Q: The target is a DUF86 domain-containing protein from Bacillota: MIEMIKKELDILEKYTEILSVAYTYDEEAFIHEPLIYGGAERFIILGLKSIVDVCRMVIDYCNFKRTDDYREMIRTLEYKKVYPSWLSESLVKNIKYIFTLKYDYLKYMNKKELYTLLEEIIRDFRHFKKYVLEYIV

The starting binder is a nanobody, numbered sequentially along its chain: QVQLVESGGGLVQAGGSLRLSCVVSGSNTMMYISGWYRQAPGKQRELVAAIDQYSAGWYVDSVKGRFTISKDNAKKTVYLQMNSLKPEDTADYFCNLWGGHNKFRAVWGQGTQVTVSS

Predicted structure:
């Protein structure tokens, strides 16, 4: 179980590295480059899915109370002191983006909003990995 | 080809309940992620609830505690149980399906109208 959690956190780090490269572009370059903003959108979604999968594995490994709500899964780790409330609040706010891929045909997400989100997402993904590793090691 | 058919909409008094169903048909398709969306006249379509392959999900704040998304894989059906309905829930409700982890294309149904009178 711990090795599966570590493997998924390594995958999250790889997504985070890709997002960090996207964030080296200034906003103007980002919003006019479909491969860059399209990639950022995809890897945000994949990274958030990895976070949910890690939360599920930690809950199962530690025998925490199971839940079928993504936000409650994220909050469960906060309540168990895996990470601080600021990270939990940010993840809970952003978790809906897992489902936005199905919505992209409706042009729901603004590219400038996506760019603004990158710094917060990169920070959150890095801290999530750090806190979860410190807890399970 | 995957097709989605929504049903269960109608006119209901405020405080009432409705259960929406979304029947999935077509080629063999694994139900990876499913969601219910709604669109009121003149407004953008918004995600109401979503459920993944492990039956874990997400709800928009305005319906949390009142609506429950569920699915029955044997019947290839996704449900939305709507309790304590309010006039602000009035909208066309649409089912959406992501047809497997190798497919990124969203699939939409025809929709079903829900009208909540005061």
């Amino acid at each position: 179980m711990i090795e599966m959690i570590k493997k998924e956190l390594d995958i999250l780090e790889k997504y985070t590295e890709i997002l960090s490269v996207a964030y080296t572009y200034d906003e103007e370059a980002f919003i006019h480059e479909p491969l860059i903003y399209g990639g950022a959108e995809r890897f945000i979604i994949l990274g958030l899915k990895s976070i949910v999968d890690v939360c599920r594995m930690v809950i199962d490994y530690c025998n925490f109370k199971r839940t079928d709500d993504y936000r409650e899964m994220i909050r469960t780790l906060e309540y168990k002191k895996v990470y601080p409330s600021w990270l939990s609040e940010s993840l809970v706010k952003n978790i809906k983006y897992i489902f936005t891929l199905k919505y992209d045909y409706l042009k729901y997400m603004n590219k400038k909003e996506l760019y603004t989100l990158l710094e917060e997402i990169i920070r959150d993904f890095r801290h999530f990995k750090k806190y979860v590793l410190e807890y399970i090691v | 080809q995957v097709q989605l058919v929504e049903s269960g909409g109608g006119l209901v008094q405020a405080g009432g309940s409705l259960r929406l169903s979304c029947v999935v048909s077509g080629s063999n398709t694994m139900m990876y992620i499913s969601g219910w969306y709604r669109q009121a006249p003149g407004k953008q379509r918004e995600l109401v609830a979503a459920i993944d392959q492990y039956s874990a999900g997400w709800y928009v704040d305005s319906v949390k505690g009142r609506f429950t998304i569920s699915k029955d894989n044997a019947k290839k059906t996704v449900y939305l149980q709507m309790n304590s309905l309010k006039p602000e829930d009035t909208a066309d409700y649409f089912c959406n399906l992501w047809g497997g982890h190798n497919k990124f294309r969203a699939v939409w149904g025809q929709g079903t109208q829900v009208t909540v009178s005061s």

A: The structures and binding changes here are a model's predictions, not observations.

Q: The first round makes Y32S in CDR1 and G57T in CDR2. Is this variant predicted to bind more tightly than the starting design?

A: No, less tightly. Binder Y32 hydrogen-bonds to target K49, and G57 pairs backbone to backbone with target D68 and Y70. Serine may be too short to reach the lysine, but the variant has no reliable pose, so neither mutation can be singled out.

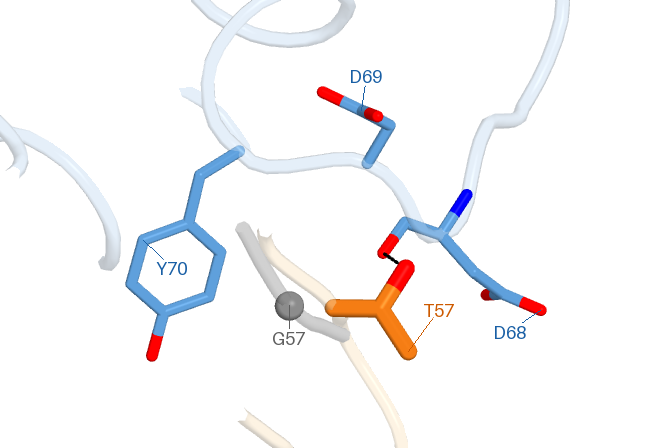
G57T beside target D68, D69 and Y70, with the old side chain gray, the new one orange and target residues blue. These views use one predicted model apiece and draw its polar contacts as dashes; the discussion ignores those that don't recur across predictions.

Q: Is a variant with W98Y and A106D, both in CDR3, expected to bind less well than the running best?

A: Yes, less well. Binder W98 rests against target K102, while A106 has no stable contact. A smaller ring or the added charge could be responsible, but the model cannot place this variant with confidence.

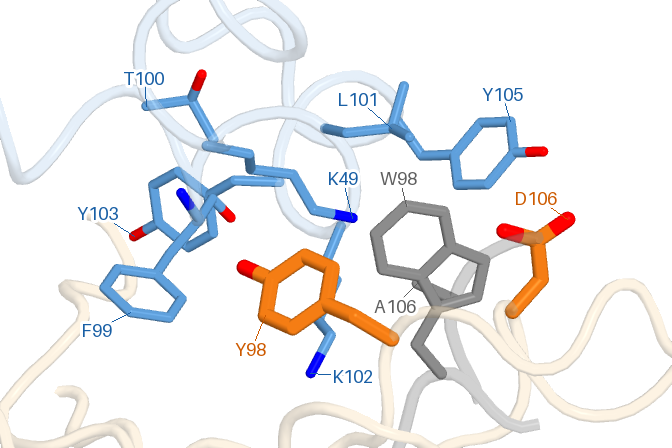
W98Y and A106D, overlaid on the earlier pose, near target F99, K102 and Y103.

Q: With I33F and S34D in CDR1, does predicted binding tighten?

A: No, it weakens. Binder I33 sits against target F99 and K102, and S34 has no lasting contact. Phenylalanine adds bulk and aspartate adds charge, though the uncertain pose leaves the cause open. The starting design remains the running best.

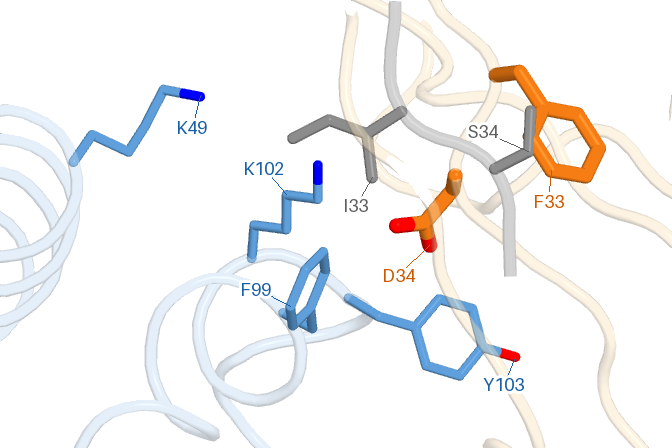
I33F and S34D near target K49, F99, K102 and Y103.

Q: Up, down or flat: predicted binding after G57F in CDR2?

A: Up. The backbone hydrogen bonds to target D68 and Y70 persist, and the new ring lies against target D68 and D69, probably adding buried surface where glycine offers none. Binder framework residue Y37 also trades its packing on target Y103 for a hydrogen bond to the backbone of target F99. G57F is carried forward.

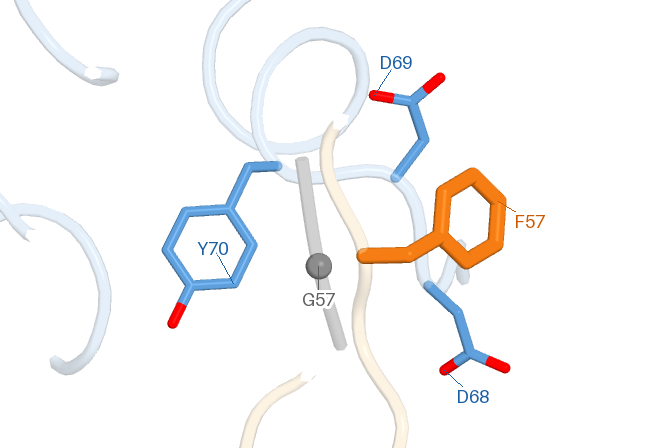
G57F beside target D68, D69 and Y70.

Q: Is modelled binding preserved with D52N in CDR2 and R105Y in CDR3?

A: No, it is greatly reduced. Binder D52 forms a salt bridge with target R56 and both hydrogen-bonds to and presses against target Y70; binder R105 has no steady partner. Asparagine keeps the shape but drops the charge, which may matter, although two mutations and no dependable pose leave that unsettled.

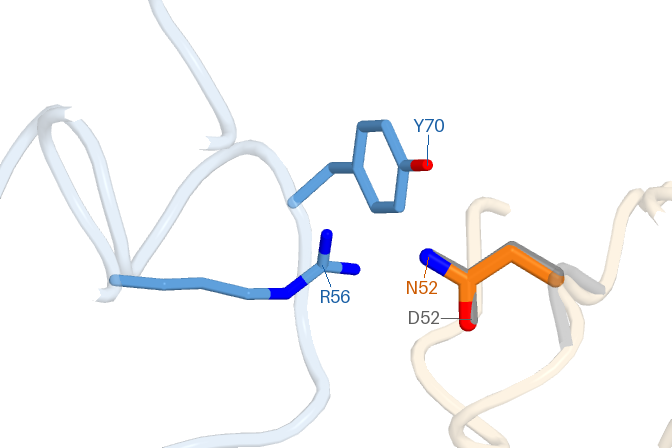
D52N, overlaid on the earlier pose, with target R56 and Y70.

Q: How do D52Y and, in CDR3, N102W affect predicted binding: up, down or flat?

A: Down, and the nanobody docks differently. Binder position 52 leaves target R56 and Y70 to lie against target G38 and G39. Binder N102 hydrogen-bonds to target R42, whereas the tryptophan only grazes target V21. Large aromatics may be unable to stand in for these small polar groups.

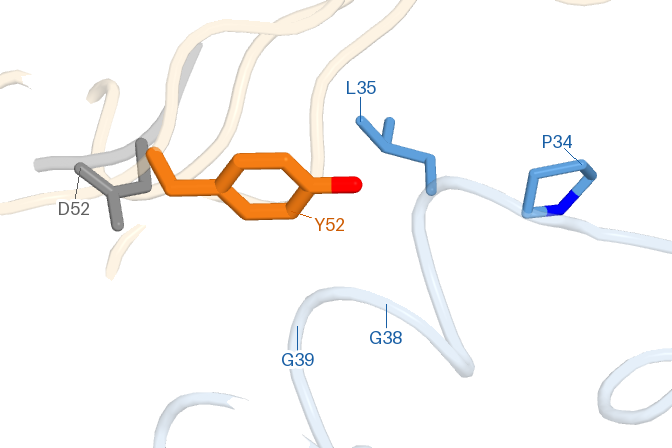
D52Y near target P34, L35, G38 and G39, with the old binder overlaid on the new pose.

Q: Should A56G with Y59R, both in CDR2, bind more tightly than the running best?

A: Yes, the prediction is tighter binding. Binder R59 keeps the tyrosine's backbone hydrogen bond to target R71 and adds a salt bridge to target D69. Binder A56 packs against target D68 and Y70, while glycine only brushes them and F99.

The pose shifts, costing the contacts of binder Y37 and L47 with target F99 and the salt bridge from binder D52 to target R56. The new charge pair plausibly helps offset this, but neither mutation is isolated. Both are kept.

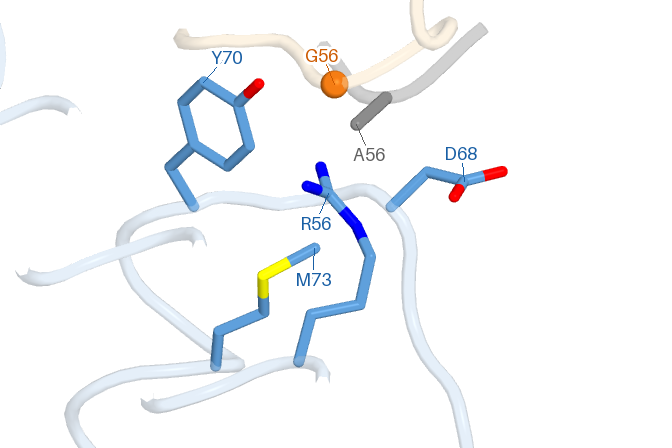
A56G with target R56, D68, Y70 and M73.

Q: Does F57T bind less well in the model?

A: Yes, less well. Threonine retains the backbone bonds to target D68 and Y70 but loses the ring's packing against target D68 and D69. That supports the idea that the side chain contributes beyond the backbone pairing.

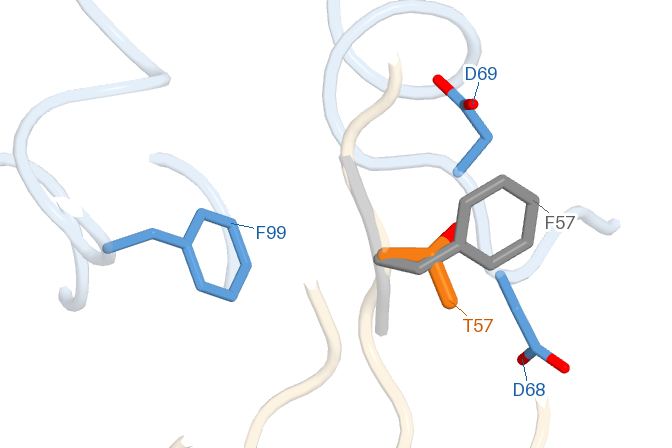
F57T with target D68, D69 and F99.

Q: Is the variant with A50S and G56N, both in CDR2, predicted to hold the target more tightly?

A: No, binding is much weaker, with no trustworthy pose. Binder A50 lies against target F99, and G56 skims target D68, Y70 and F99. A hydroxyl may suit the phenyl ring poorly, or asparagine may crowd the space that glycine leaves.

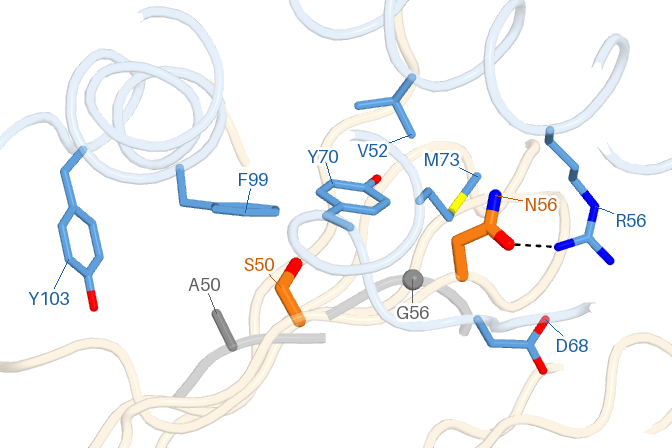
G56N and A50S near target R56, D68, Y70 and F99.

Q: Up, down or flat in the model: F57E with N96V in CDR3?

A: Sharply down. Binder F57 covers target D68 and D69, and N96 touches target Y103. Glutamate would put a negative charge beside these aspartates, so repulsion is plausible. However, the pose is unresolved and the valine may contribute.

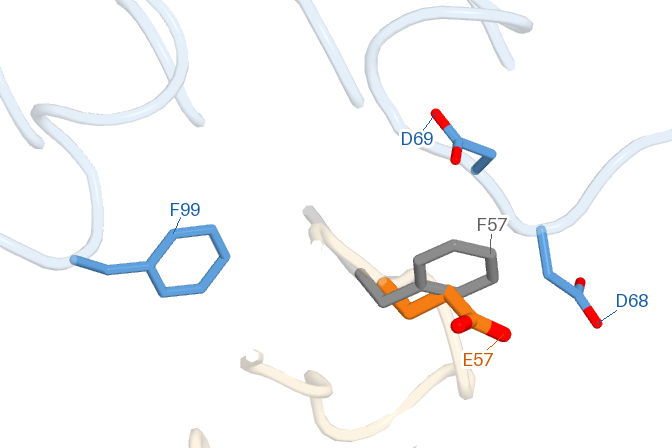
F57E near target D68, D69 and F99.

Q: Is predicted binding preserved with D52I alone?

A: No, it falls steeply. Binder D52 hydrogen-bonds to target Y70 and nestles against Y70 and F99. Isoleucine cannot make that bond and ends up against target R42, F43 and Y105 in a different pose. The aspartate seems to help position the nanobody even without its salt bridge.

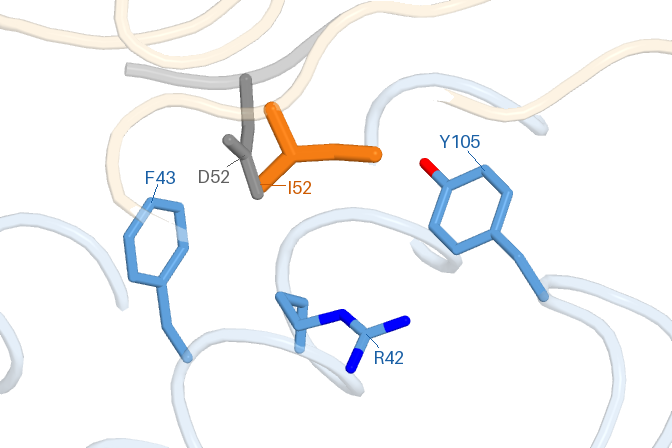
D52I with target R42, F43 and Y105, with the old binder overlaid on the new pose.

Q: Does computed binding go up, down or stay flat with I33T and G35W in CDR1?

A: Up. Binder position 33 keeps its contact with target F99 but gives up Y103. Binder G35 has no stable contact, whereas tryptophan hydrogen-bonds to the backbone of target F99 and packs against target Y103 and Y105.

As the pose shifts, binder Y37 and R45 reach target L106, and binder N96 meets target Y105. The indole appears well suited here, offering both a hydrogen-bond donor and a broad aromatic face, though the threonine may share the credit. Both mutations join the running best.

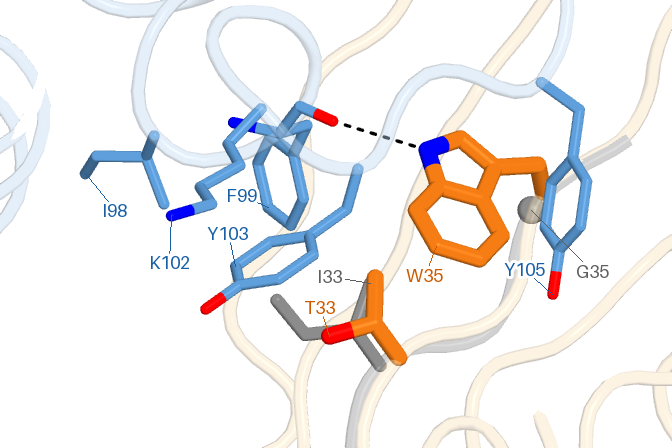
I33T and G35W with target F99, K102, Y103 and Y105.

Q: Is W35R with D52L expected to bind more tightly than the running best?

A: No, far less tightly. Arginine lacks the indole that binder W35 sets against target Y103 and Y105, and leucine cannot reproduce the hydrogen bond from binder D52 to target Y70. Either could matter, and no convincing pose emerges.

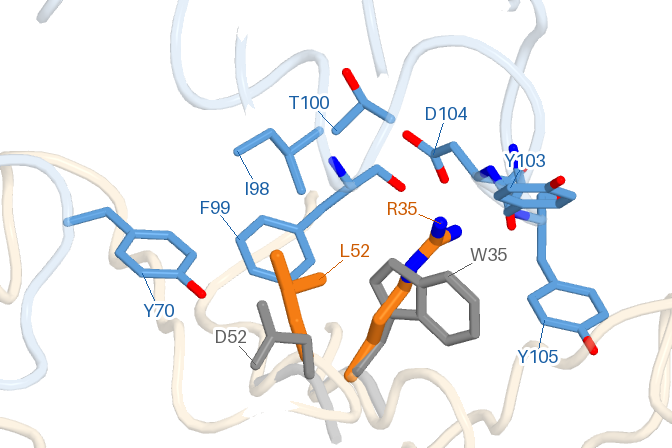
W35R and D52L, overlaid on the earlier pose, near target Y70, F99, Y103 and Y105.

Q: Does the model have I51L with G56L, both in CDR2, binding less well?

A: Yes, much less well. Binder position 51 loses its faint contact with target F99. Binder L56 presses against target R56, D68, Y70 and M73, where glycine makes only glancing contact. Meanwhile, binder D52 comes away from target F99, and binder L97 loses its backbone hydrogen bond to target Y105. Bulk at 56 may wedge the surfaces apart, though I51L could also be responsible.

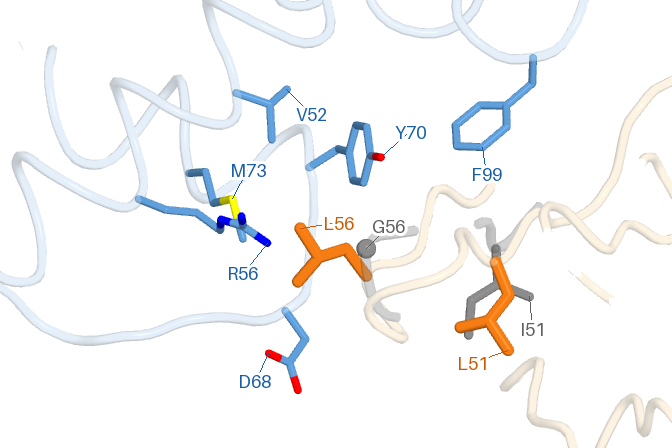
G56L and I51L near target R56, D68, Y70, M73 and F99.

Q: Does D52E tighten predicted binding to the target?

A: No, it is far weaker. Glutamate keeps the contacts with target Y70 and F99 and even adds a salt bridge to target K49. But binder W35 loses its hydrogen bond to the backbone of target F99, and binder L97 loses its bond to target Y105. The longer side chain probably disturbs the surrounding fit, so charge alone is not enough.

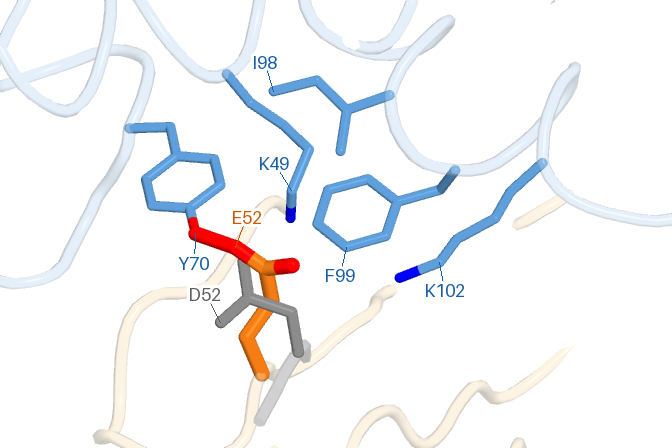
D52E with target K49, Y70, F99 and K102.

Q: Up, down or flat: predicted binding after W35G and F57I?

A: Far down. Glycine makes none of the tryptophan's contacts with target F99, Y103 and Y105. Binder Y37 and R45 also lose their packing on target L106, as does binder N96 on target Y105. Isoleucine keeps the backbone pairing and still lies against target D69, but no longer covers D68. Both mutations remove aromatic surface, and both may cost something.

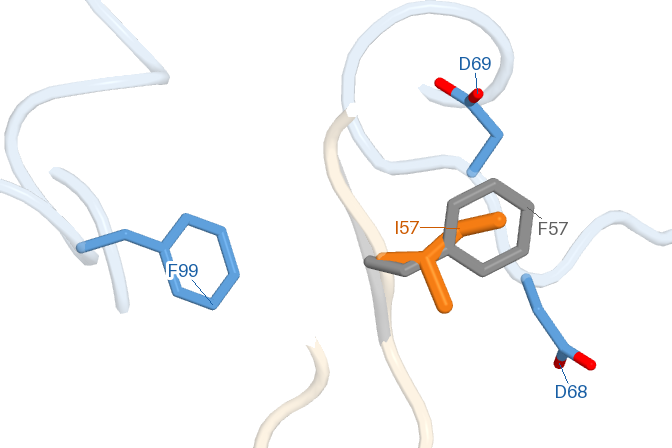
F57I with target D68, D69 and F99.

Q: Is binding expected to be preserved with W35M and W98Y?

A: No, it is greatly reduced. Methionine merely grazes target F99, without the tryptophan's hydrogen bond or packing, and binder position 98 moves from target Y103 to K102. Binder D52 regains its salt bridge to target R56 but leaves F99, while binder N96 and L97 lose their hold on target Y105. The restored bridge apparently cannot make up for these losses.

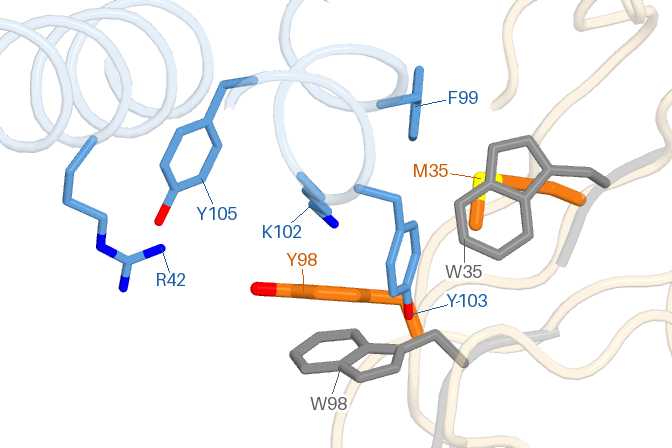
W35M and W98Y near target F99, K102, Y103 and Y105.

Q: How does I51R affect predicted binding: up, down or flat?

A: Down. Arginine, like isoleucine, only brushes target F99, so its own contacts do not explain the result. Binder S55 gains a hydrogen bond and packing with target D68, but binder D52 stops packing against target Y70 and F99, and binder L97 loses its backbone bond to target Y105. This suggests an indirect effect on how CDR2 sits.

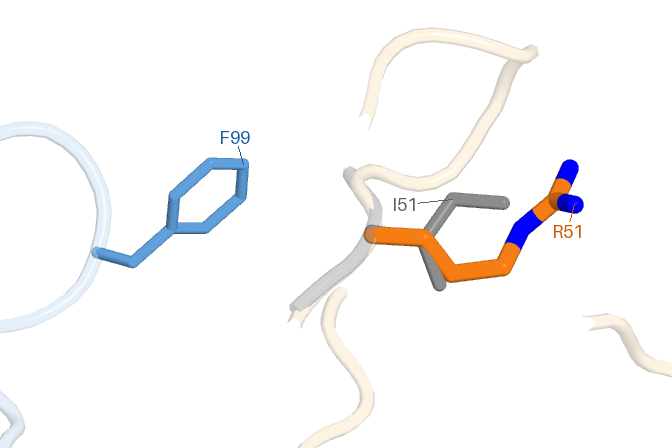
I51R near target F99.

Q: Which design comes out best overall?

A: The one carrying I33T, G35W, A56G, G57F and Y59R. It has a confidently modelled interface and is predicted to bind far better than the start.

Its sequence is: QVQLVESGGGLVQAGGSLRLSCVVSGSNTMMYTSWWYRQAPGKQRELVAAIDQYSGFWRVDSVKGRFTISKDNAKKTVYLQMNSLKPEDTADYFCNLWGGHNKFRAVWGQGTQVTVSS

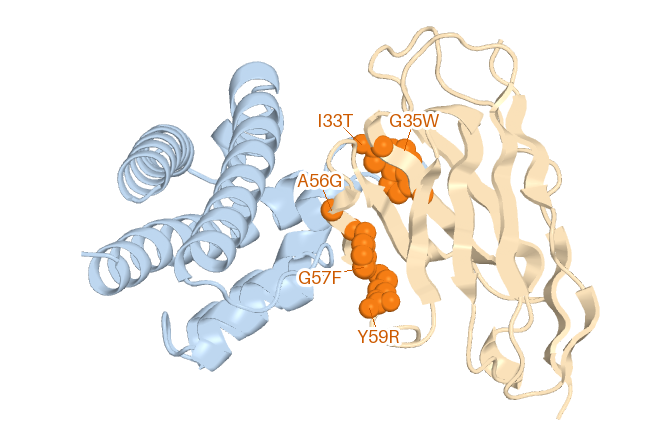
The final complex, with the target pale blue, the binder pale orange and side chains that differ from the start as orange spheres.

Q: What does this target want from a binder?

A: The predictions favor covering two patches. At target D68 to R71, they favor CDR2 backbone hydrogen bonds, phenylalanine at binder 57 and a short aspartate at 52 bonded to target Y70. Complementary charges accompany these, with binder R59 facing target D69 and binder D61 facing target R71.

At target F99 and Y103 to L106, they favor tryptophan at binder 35, bonded to the F99 backbone and lying against the tyrosines. Binder T33, A50 and W58 surround target F99, W98 meets target Y103, and N96, L97 and W108 hold target Y105. Binder Y37 and R45 cover target L106, with Y37 also hydrogen-bonding to target D104.

The predictions argue against lengthening binder D52 or making it hydrophobic, swapping F57 for threonine, and putting arginine at 51. Evidence from paired mutations also discourages replacing W35 or W98, enlarging G56 and placing an acid at 57. A new salt bridge is not favored when it comes at the expense of the surrounding hydrogen bonds and packing.